How can one small protein grip a surface where oily side chains sit among charged and polar ones? That is the problem posed by this site on a CinA C-terminal domain-containing protein from Pseudomonadota, where helices meet a strand. The binder is a nanobody. All structures and binding verdicts here are computed, and none has been checked by experiment.

Target sequence: MQSVEQVVSFLEKYQLSLVTAESCTGGMMASLLAGVPGCGAVLDRGYVAYSPEAKQQCLGVDPGTIARYGLTSEEVAREMALGALDNSEANVALANTGLAEAEGEMDGLVCFACAMLMDGEPWVVSEHLRFDGERNQVREAAARHGLLQLPYYYERLRQAVAAKLPIEAAGG

Starting nanobody: QVQLQESGGGLVQPGGSLRLSCAASGDVSSIEMMGWYRQSPGKQRELVATIFSDGFAAHVYSVKGRFTISRENAKNAWYLQMNSLKPEDTGVYYCHAIGLNLELSWGQGTQVTVSS

Backbone model:
């Protein structure tokens, strides 16, 4: 709980308003934040979208992306994050799509994405992890991971925006 | 503040093993999530494995089954056991921690080279 309070403080410090888009975590990222007094200043809204149809209708996920990469993919997570950002008042979105319990190589695989508005344009980063443990342990760990990664996602996105800046000011 | 120091890197042949160590000092009681990242030549730094303060671990797909992150709370240390090493595992490995106020801490990096 202390670390979740620090996530709220981080969002306040950087003037970030968060939207979540969750599949296997079932709303747990939003719920963890909602447990912190004063979270209304930083949490805009949350989406829980399990089915391919819900991802398409609520978050604008392209059915072609699902067909090409599968539901548990960074590509789908990125579109979930971008869709949540576009359909909210937030300036940062955290998304996950995963298989908290599955047979074989996909067991415990969760894909994450973070999208942020920077200079009026959306930027997105993504990653994935395979979590050890039983279904609900995976769901809980994935929700905590996504939230605690915010400083790292923020740093990566700032660096990506900076790298895109033209070199014109350096006097070529 | 948290200070991190990596060790255990080196040169190894494909199929070999290395064990990376990260020792933490300073305000270590605040560390909630820790892990290992790597930066391969010409690529951005990427996550390899993460472990929470309670010992729950996760690994990226490309290393699952070959690498194992672990921690030793009494020593404020975490480790990356790297087995079945491949040339694509070559890079600088950084230990990483998220602590008080979600402050990011990084080690200085240790080189891992896997060459045929």
């Amino acid at each position: 709980m202390q670390s979740v309070e620090q996530v709220v403080s981080f969002l306040e410090k950087y003037q970030l308003s968060l939207v979540t888009a969750e599949s296997c975590t079932g709303g747990m990222m939003a719920s963890l934040l909602a447990g912190v007094p004063g979270c209304g200043a930083v949490l805009d809204r949350g989406y829980v979208a399990y089915s391919p149809e819900a991802k398409q209708q609520c978050l604008g996920v392209d059915p072609g992306t699902i067909a090409r990469y599968g539901l548990t993919s960074e590509e789908v997570a990125r579109e979930m994050a971008l869709g949540a950002l576009d359909n909210s008042e937030a300036n940062v979105a955290l998304a996950n799509t995963g298989l908290a319990e599955a047979e074989g190589e996909m067991d415990g695989l969760v894909c994450f994405a973070c999208a942020m508005l920077m200079d009026g344009e959306p930027w997105v980063v993504s990653e994935h992890l395979r979590f050890d443990g039983e279904r609900n342990q995976v769901r809980e760990a994935a929700a905590r991971h996504g939230l605690l990664q915010l400083p790292y996602y923020y740093e990566r996105l700032r660096q990506a925006v900076a790298a895109k800046l033209p070199i014109e000011a350096a006097g070529g | 503040q948290v200070q991190l120091q990596e060790s255990g890197g080196g040169l190894v042949q494909p199929g070999g093993s290395l064990r990376l160590s990260c020792a933490a000092s300073g305000d270590v009681s605040s560390i909630e999530m820790m892990g290992w990242y790597r930066q391969s030549p010409g690529k951005q730094r990427e996550l390899v494995a993460t472990i929470f303060s309670d010992g729950f671990a996760a690994h990226v797909y490309s290393v699952k089954g070959r690498f194992t992150i672990s921690r030793e709370n009494a020593k404020n240390a975490w480790y990356l056991q790297m087995n079945s090493l491949k040339p694509e595992d070559t890079g600088v490995y950084y230990c990483h921690a998220i602590g008080l106020n979600l402050e990011l801490s990084w080690g200085q990096g240790t080189q891992v080279t896997v060459s045929s």

Numbering runs sequentially along each chain, not by an antibody scheme. Every swap is made in the binder and compared with the reference, the best design so far, which changes only when a step improves on it.

## Step 1

Ala57 in CDR2 shares a backbone hydrogen bond with target Asp132, and Gly99 in CDR3 grazes target Gln6. Is predicted binding impaired by Ala57Asp with Gly99Asn?

Prediction: Yes, severely. Asp57 hydrogen-bonds to target Gln137 instead, Asn99 finds no steady partner, and neighboring CDR2 contacts shift. An acid near Asp132 may be unfavorable, but the swaps' effects cannot be separated.

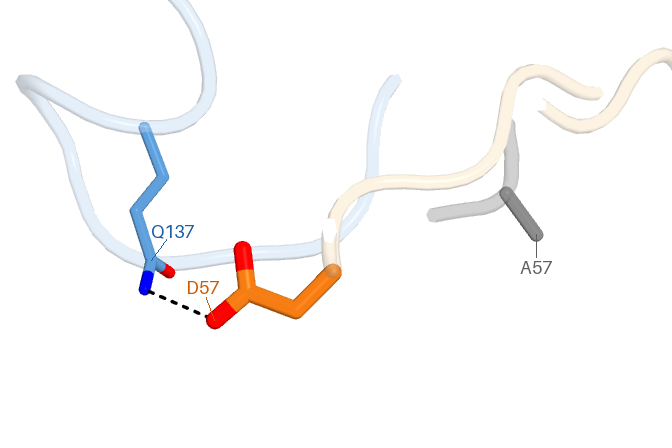
Ala57Asp near target Gln137, with the old binder overlaid on the new pose, the old side chain gray, the new one orange and target residues blue. In every panel, a dashed line is a polar contact in that particular model; the text goes by what most predictions agree on, which may be fewer bonds.

## Step 2

Leu104 in CDR3 rests against target Pro151. Before Leu104Phe goes on an order sheet, is it expected to hurt binding?

Prediction: Yes, binding suffers badly. No reliable bound arrangement emerges, perhaps because a rigid ring is too bulky here.

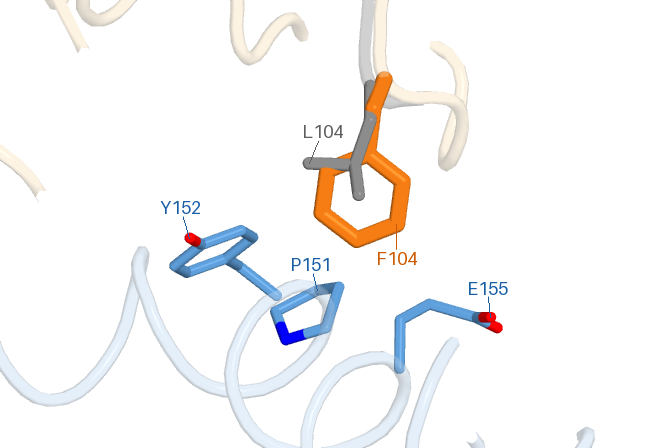
Leu104Phe with target Pro151, Tyr152 and Glu155.

## Step 3

His59 in CDR2 pairs backbones with target Arg130, while Leu102 in CDR3 touches target Gln6, Val7 and Pro151. Is modelled binding enhanced by His59Phe with Leu102Ile?

Prediction: No, it is greatly diminished, and the binder's placement becomes uncertain. The lost polar ring, isoleucine's branching near the backbone, or both could be responsible.

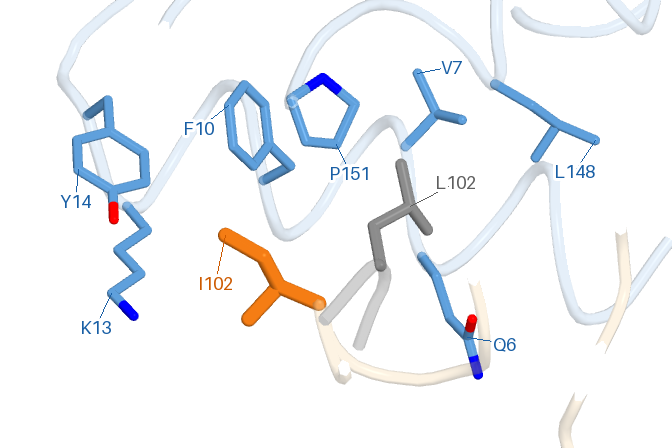
Leu102Ile overlaid on the reference pose, near target Gln6, Val7, Phe10 and Pro151.

## Step 4

Leu102 lies against target Gln6, Val7 and Pro151. Is predicted binding lower or higher after Leu102Lys?

Prediction: Much lower, with no dependable docking. This largely nonpolar patch probably cannot compensate for burying a charge.

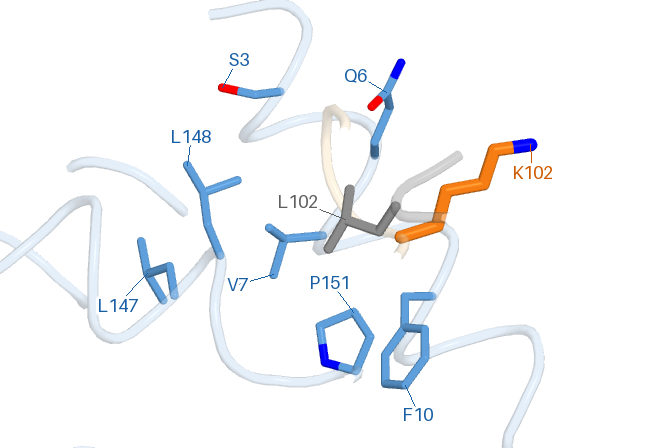
Leu102Lys overlaid on the reference pose, near target Val7, Phe10, Leu148 and Pro151.

## Step 5

Ile98 in CDR3 only brushes target Leu148 and Gln149. Does Ile98Gly compromise modelled recognition?

Prediction: Yes, heavily, and the complex becomes uncertain. Such light contact does not explain the loss; isoleucine may brace a loop that glycine leaves too flexible.

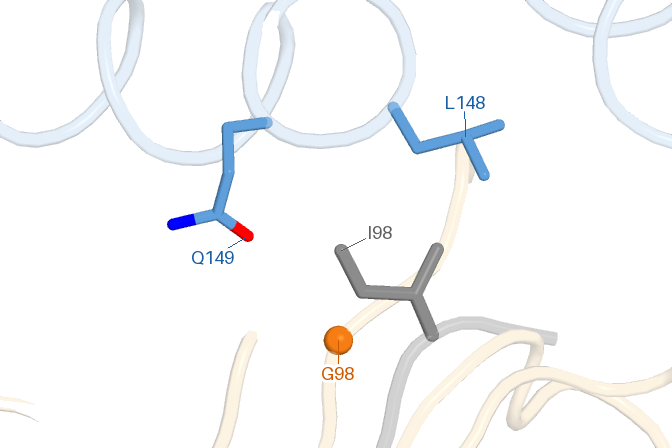
Ile98Gly with target Leu148 and Gln149.

## Step 6

Leu102 still meets target Gln6, Val7 and Pro151. Is predicted binding impaired by Leu102Met?

Prediction: Not at all; it is enhanced, and Met102 joins the reference. It keeps those partners and adds target Phe10 and Leu148, while binder Trp106 gains a hydrogen bond to target Glu155. A longer, flexible, uncharged chain plausibly fills the patch better.

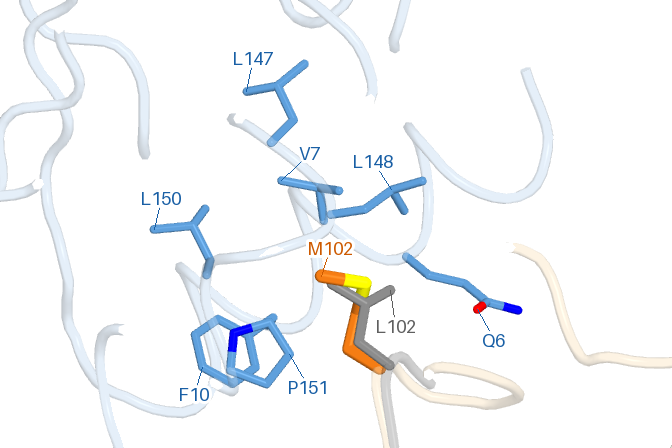
Leu102Met among target Gln6, Val7, Phe10, Leu148 and Pro151.

## Step 7

Ala57 now lightly touches target Arg130, Phe131 and Asp132. Is Ala57Thr expected to hurt binding?

Prediction: Yes, a great deal. Thr57 only skims Phe131 and Asp132, and binder Arg45 gains a hydrogen bond to target Tyr152. These changes do not explain the drop, though branching may strain CDR2.

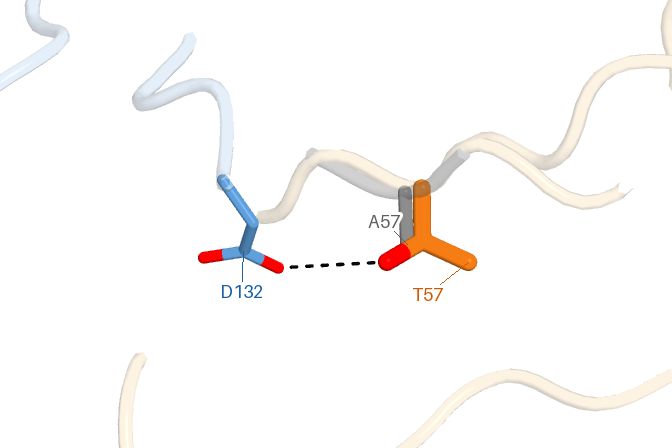
Ala57Thr beside target Asp132.

## Step 8

Leu100 in CDR3 makes only glancing contact with target Gln6. Is modelled binding enhanced by Leu100Ser?

Prediction: No, it is essentially unaltered, so the reference stands. Serine grazes Gln6 too, although binder Trp106 loses its bond to target Glu155. The leucine seems to contribute little.

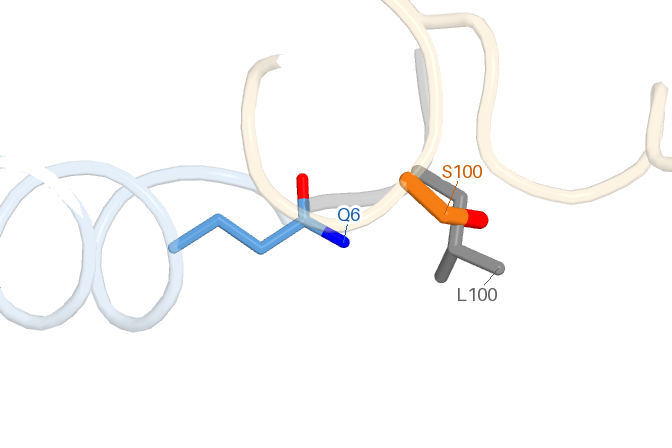
Leu100Ser beside target Gln6.

## Step 9

Glu32 in CDR1 forms a salt bridge with target Arg144 and touches target Ser3 and Leu148. Is predicted binding lower or higher after Glu32Arg?

Prediction: Far lower, without a trustworthy bound structure. Reversing the charge likely turns attraction to Arg144 into repulsion.

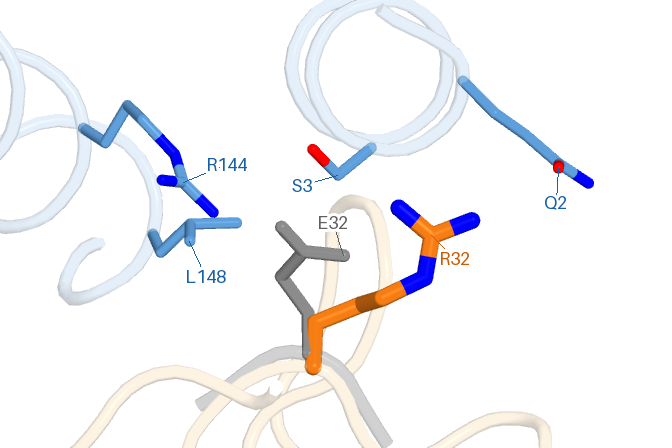
Glu32Arg overlaid on the reference pose, near target Ser3, Arg144 and Leu148.

## Step 10

Glu32 again starts out paired with target Arg144. Does the small, neutral Glu32Ser swap compromise modelled recognition?

Prediction: Yes, severely, again with no convincing placement. Repulsion alone cannot explain both results, so glutamate's charge, reach or both probably matter.

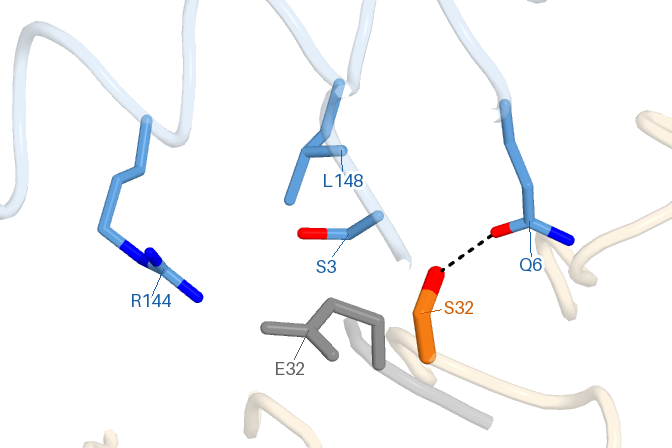
Glu32Ser with target Ser3, Gln6, Arg144 and Leu148.

## Step 11

Phe52 in CDR2 lies on a target helix, against Ala141, Arg144, His145 and Leu148. Is predicted binding impaired by Phe52Leu?

Prediction: No, it is enhanced, and the reference takes on Leu52. Leucine touches just Ala141 and Arg144, so added contact is not the reason. A smaller side chain may let the loop settle more comfortably.

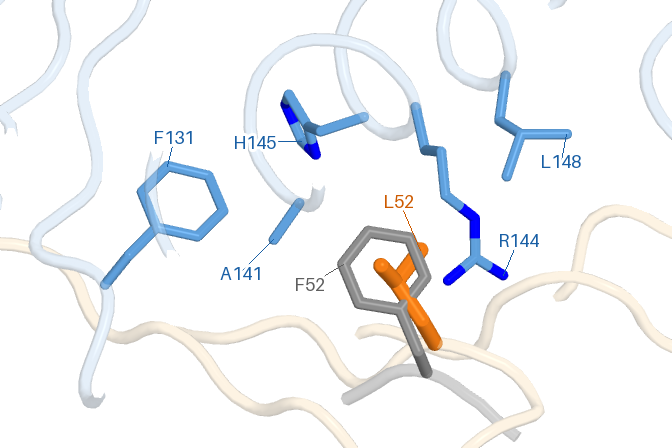
Phe52Leu with target Ala141, Arg144, His145 and Leu148.

## Step 12

In CDR2, Phe56 covers target Phe131, Asp132, Gln137 and Ala141, and Ala58 sits against target Leu129 and Phe131. Is Phe56Ile with Ala58Arg expected to hurt binding?

Prediction: Yes, badly, leaving no credible complex. Removing a broad ring could cost packing, and arginine could crowd a nonpolar spot, but neither swap is tested alone.

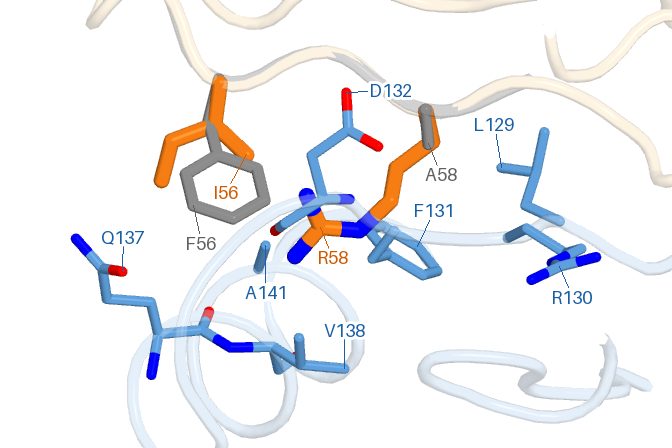
Phe56Ile and Ala58Arg overlaid on the reference pose, near target Leu129, Phe131, Gln137 and Ala141.

## Step 13

With Leu52 in place, Ala57 brushes target Phe131 and Asp132. Is modelled binding enhanced by Ala57Thr in this setting?

Prediction: No, it is diminished, even though Thr57 makes a backbone hydrogen bond and a further one to Asp132. The contacts do not account for this; the position may simply favor a small residue.

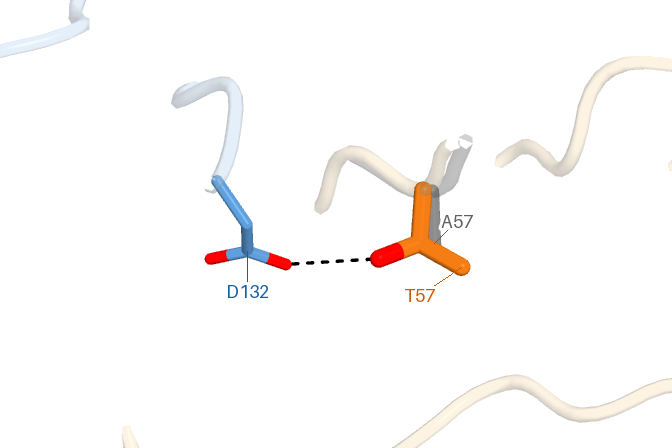
Ala57Thr next to target Asp132.

## Step 14

Leu52 touches target Ala141 and Arg144. Is predicted binding lower or higher after Leu52Val?

Prediction: Lower. Valine adds target His145 and Leu148, and binder Ala57 and Tyr61 gain contacts, but binder Phe56 leaves target Phe131. Since leucine beats both a larger and a smaller residue, fit seems to matter more than how many neighbors are touched.

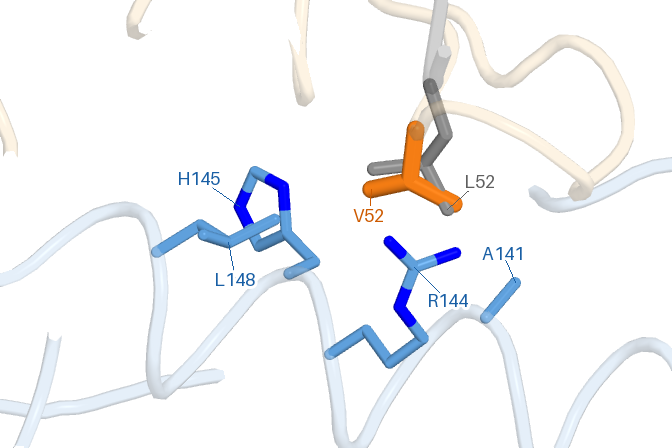
Leu52Val with target Ala141, Arg144, His145 and Leu148.

## Step 15

Leu100 grazes target Gln6, and Leu104 now lies against target Pro151, Tyr152 and Glu155. Does Leu100Ser with Leu104Met compromise modelled recognition?

Prediction: No, recognition improves, and both swaps enter the reference. Met104 keeps the same partners, and Ser100 skims target Ser3 and Gln6. Binder Ala57 regains its backbone bond to target Asp132, while binder Ile98 and Asn101 lose contact with target Pro151 and Gln6, respectively. Leu100Ser alone was neutral earlier, which points toward methionine's flexibility, but Leu104Met is not tested alone.

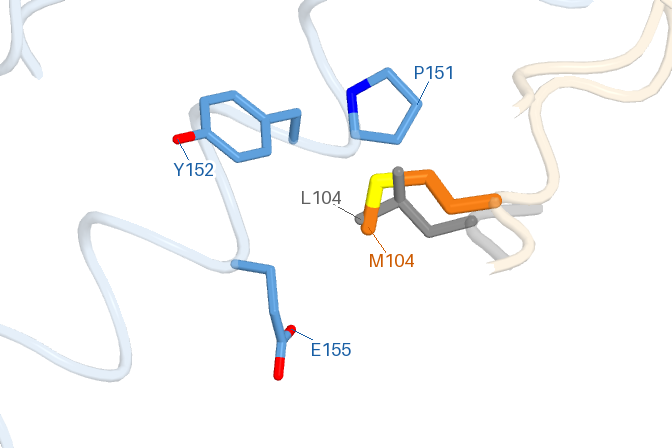
Leu104Met with target Pro151, Tyr152 and Glu155.

## Step 16

Ser100 has only slight contact with target Ser3 and Gln6. Is predicted binding impaired by Ser100Gly?

Prediction: No, it is preserved, and the reference keeps serine. Glycine still brushes Gln6. Binder Ile98 and Asn101 recover their contacts, while binder Gln44 and Ala57 lose hydrogen bonds. The side chain here appears dispensable.

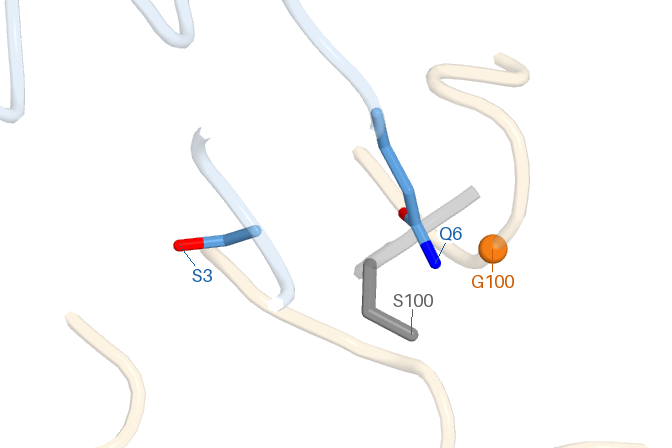
Ser100Gly with target Ser3 and Gln6.

## Step 17

Met102 nestles among target Gln6, Val7, Phe10, Leu148 and Pro151. Is the reversal Met102Leu expected to hurt binding?

Prediction: No, it is essentially neutral, and Met102 stays. Leucine keeps every partner except Leu148, and binder Gln44 loses its bond to target Arg156. Leucine now reaches Phe10 too, so methionine's earlier advantage may depend on the surrounding residues.

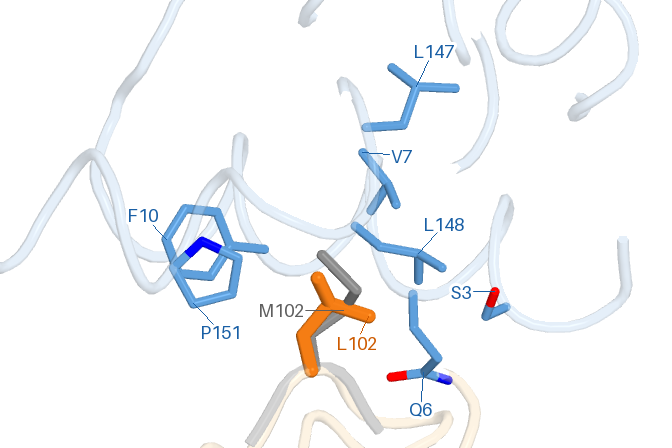
Met102Leu among target Gln6, Val7, Phe10, Leu148 and Pro151.

## Step 18

Met104 spans target Pro151, Tyr152 and Glu155. Is modelled binding enhanced by Met104Val?

Prediction: No, it is diminished. Valine retains only Pro151, which binder Ile98 now also touches. It is probably too short to reach the other two.

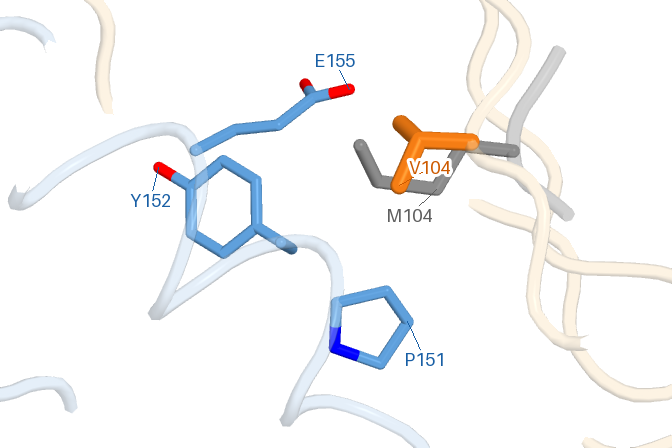
Met104Val with target Pro151, Tyr152 and Glu155.

## What this target wants

The best design comes from step 15 and carries Phe52Leu, Leu100Ser, Leu102Met and Leu104Met. Its interface is modelled with confidence, and its predicted binding is far better than the starting nanobody's.

Final nanobody: QVQLQESGGGLVQPGGSLRLSCAASGDVSSIEMMGWYRQSPGKQRELVATILSDGFAAHVYSVKGRFTISRENAKNAWYLQMNSLKPEDTGVYYCHAIGSNMEMSWGQGTQVTVSS

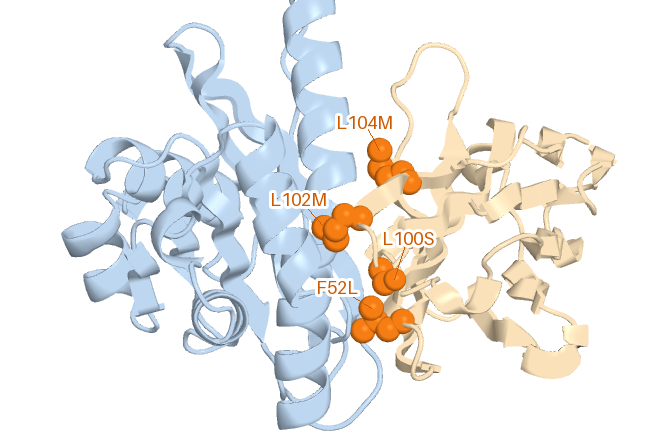
The final complex, with the target pale blue, the binder pale orange and side chains changed from the start as orange spheres.

The predictions favor pliable nonpolar side chains against the target's helices: methionine or leucine at binder position 102 for Val7, Phe10 and Pro151, methionine at 104 for Pro151, Tyr152 and Glu155, and leucine at 52 for Ala141 and Arg144. They also favor keeping Ile98 and Glu32, although in the final model it is binder Asp54 that bridges to target Arg144. Position 100 accepts leucine, serine or glycine.

Near the target's strand, the predictions favor the original CDR2 residues. Ala57 and His59 make backbone bonds to target Asp132 and Arg130, with Phe56 and Ala58 packing alongside, though only position 57 is varied alone. Binder framework residues Tyr37, Tyr61, Lys64 and Trp106 extend the interface but go untested.

The predictions argue against lysine at 102, phenylalanine or valine at 104, valine at 52, threonine at 57, glycine at 98, and arginine or serine at 32.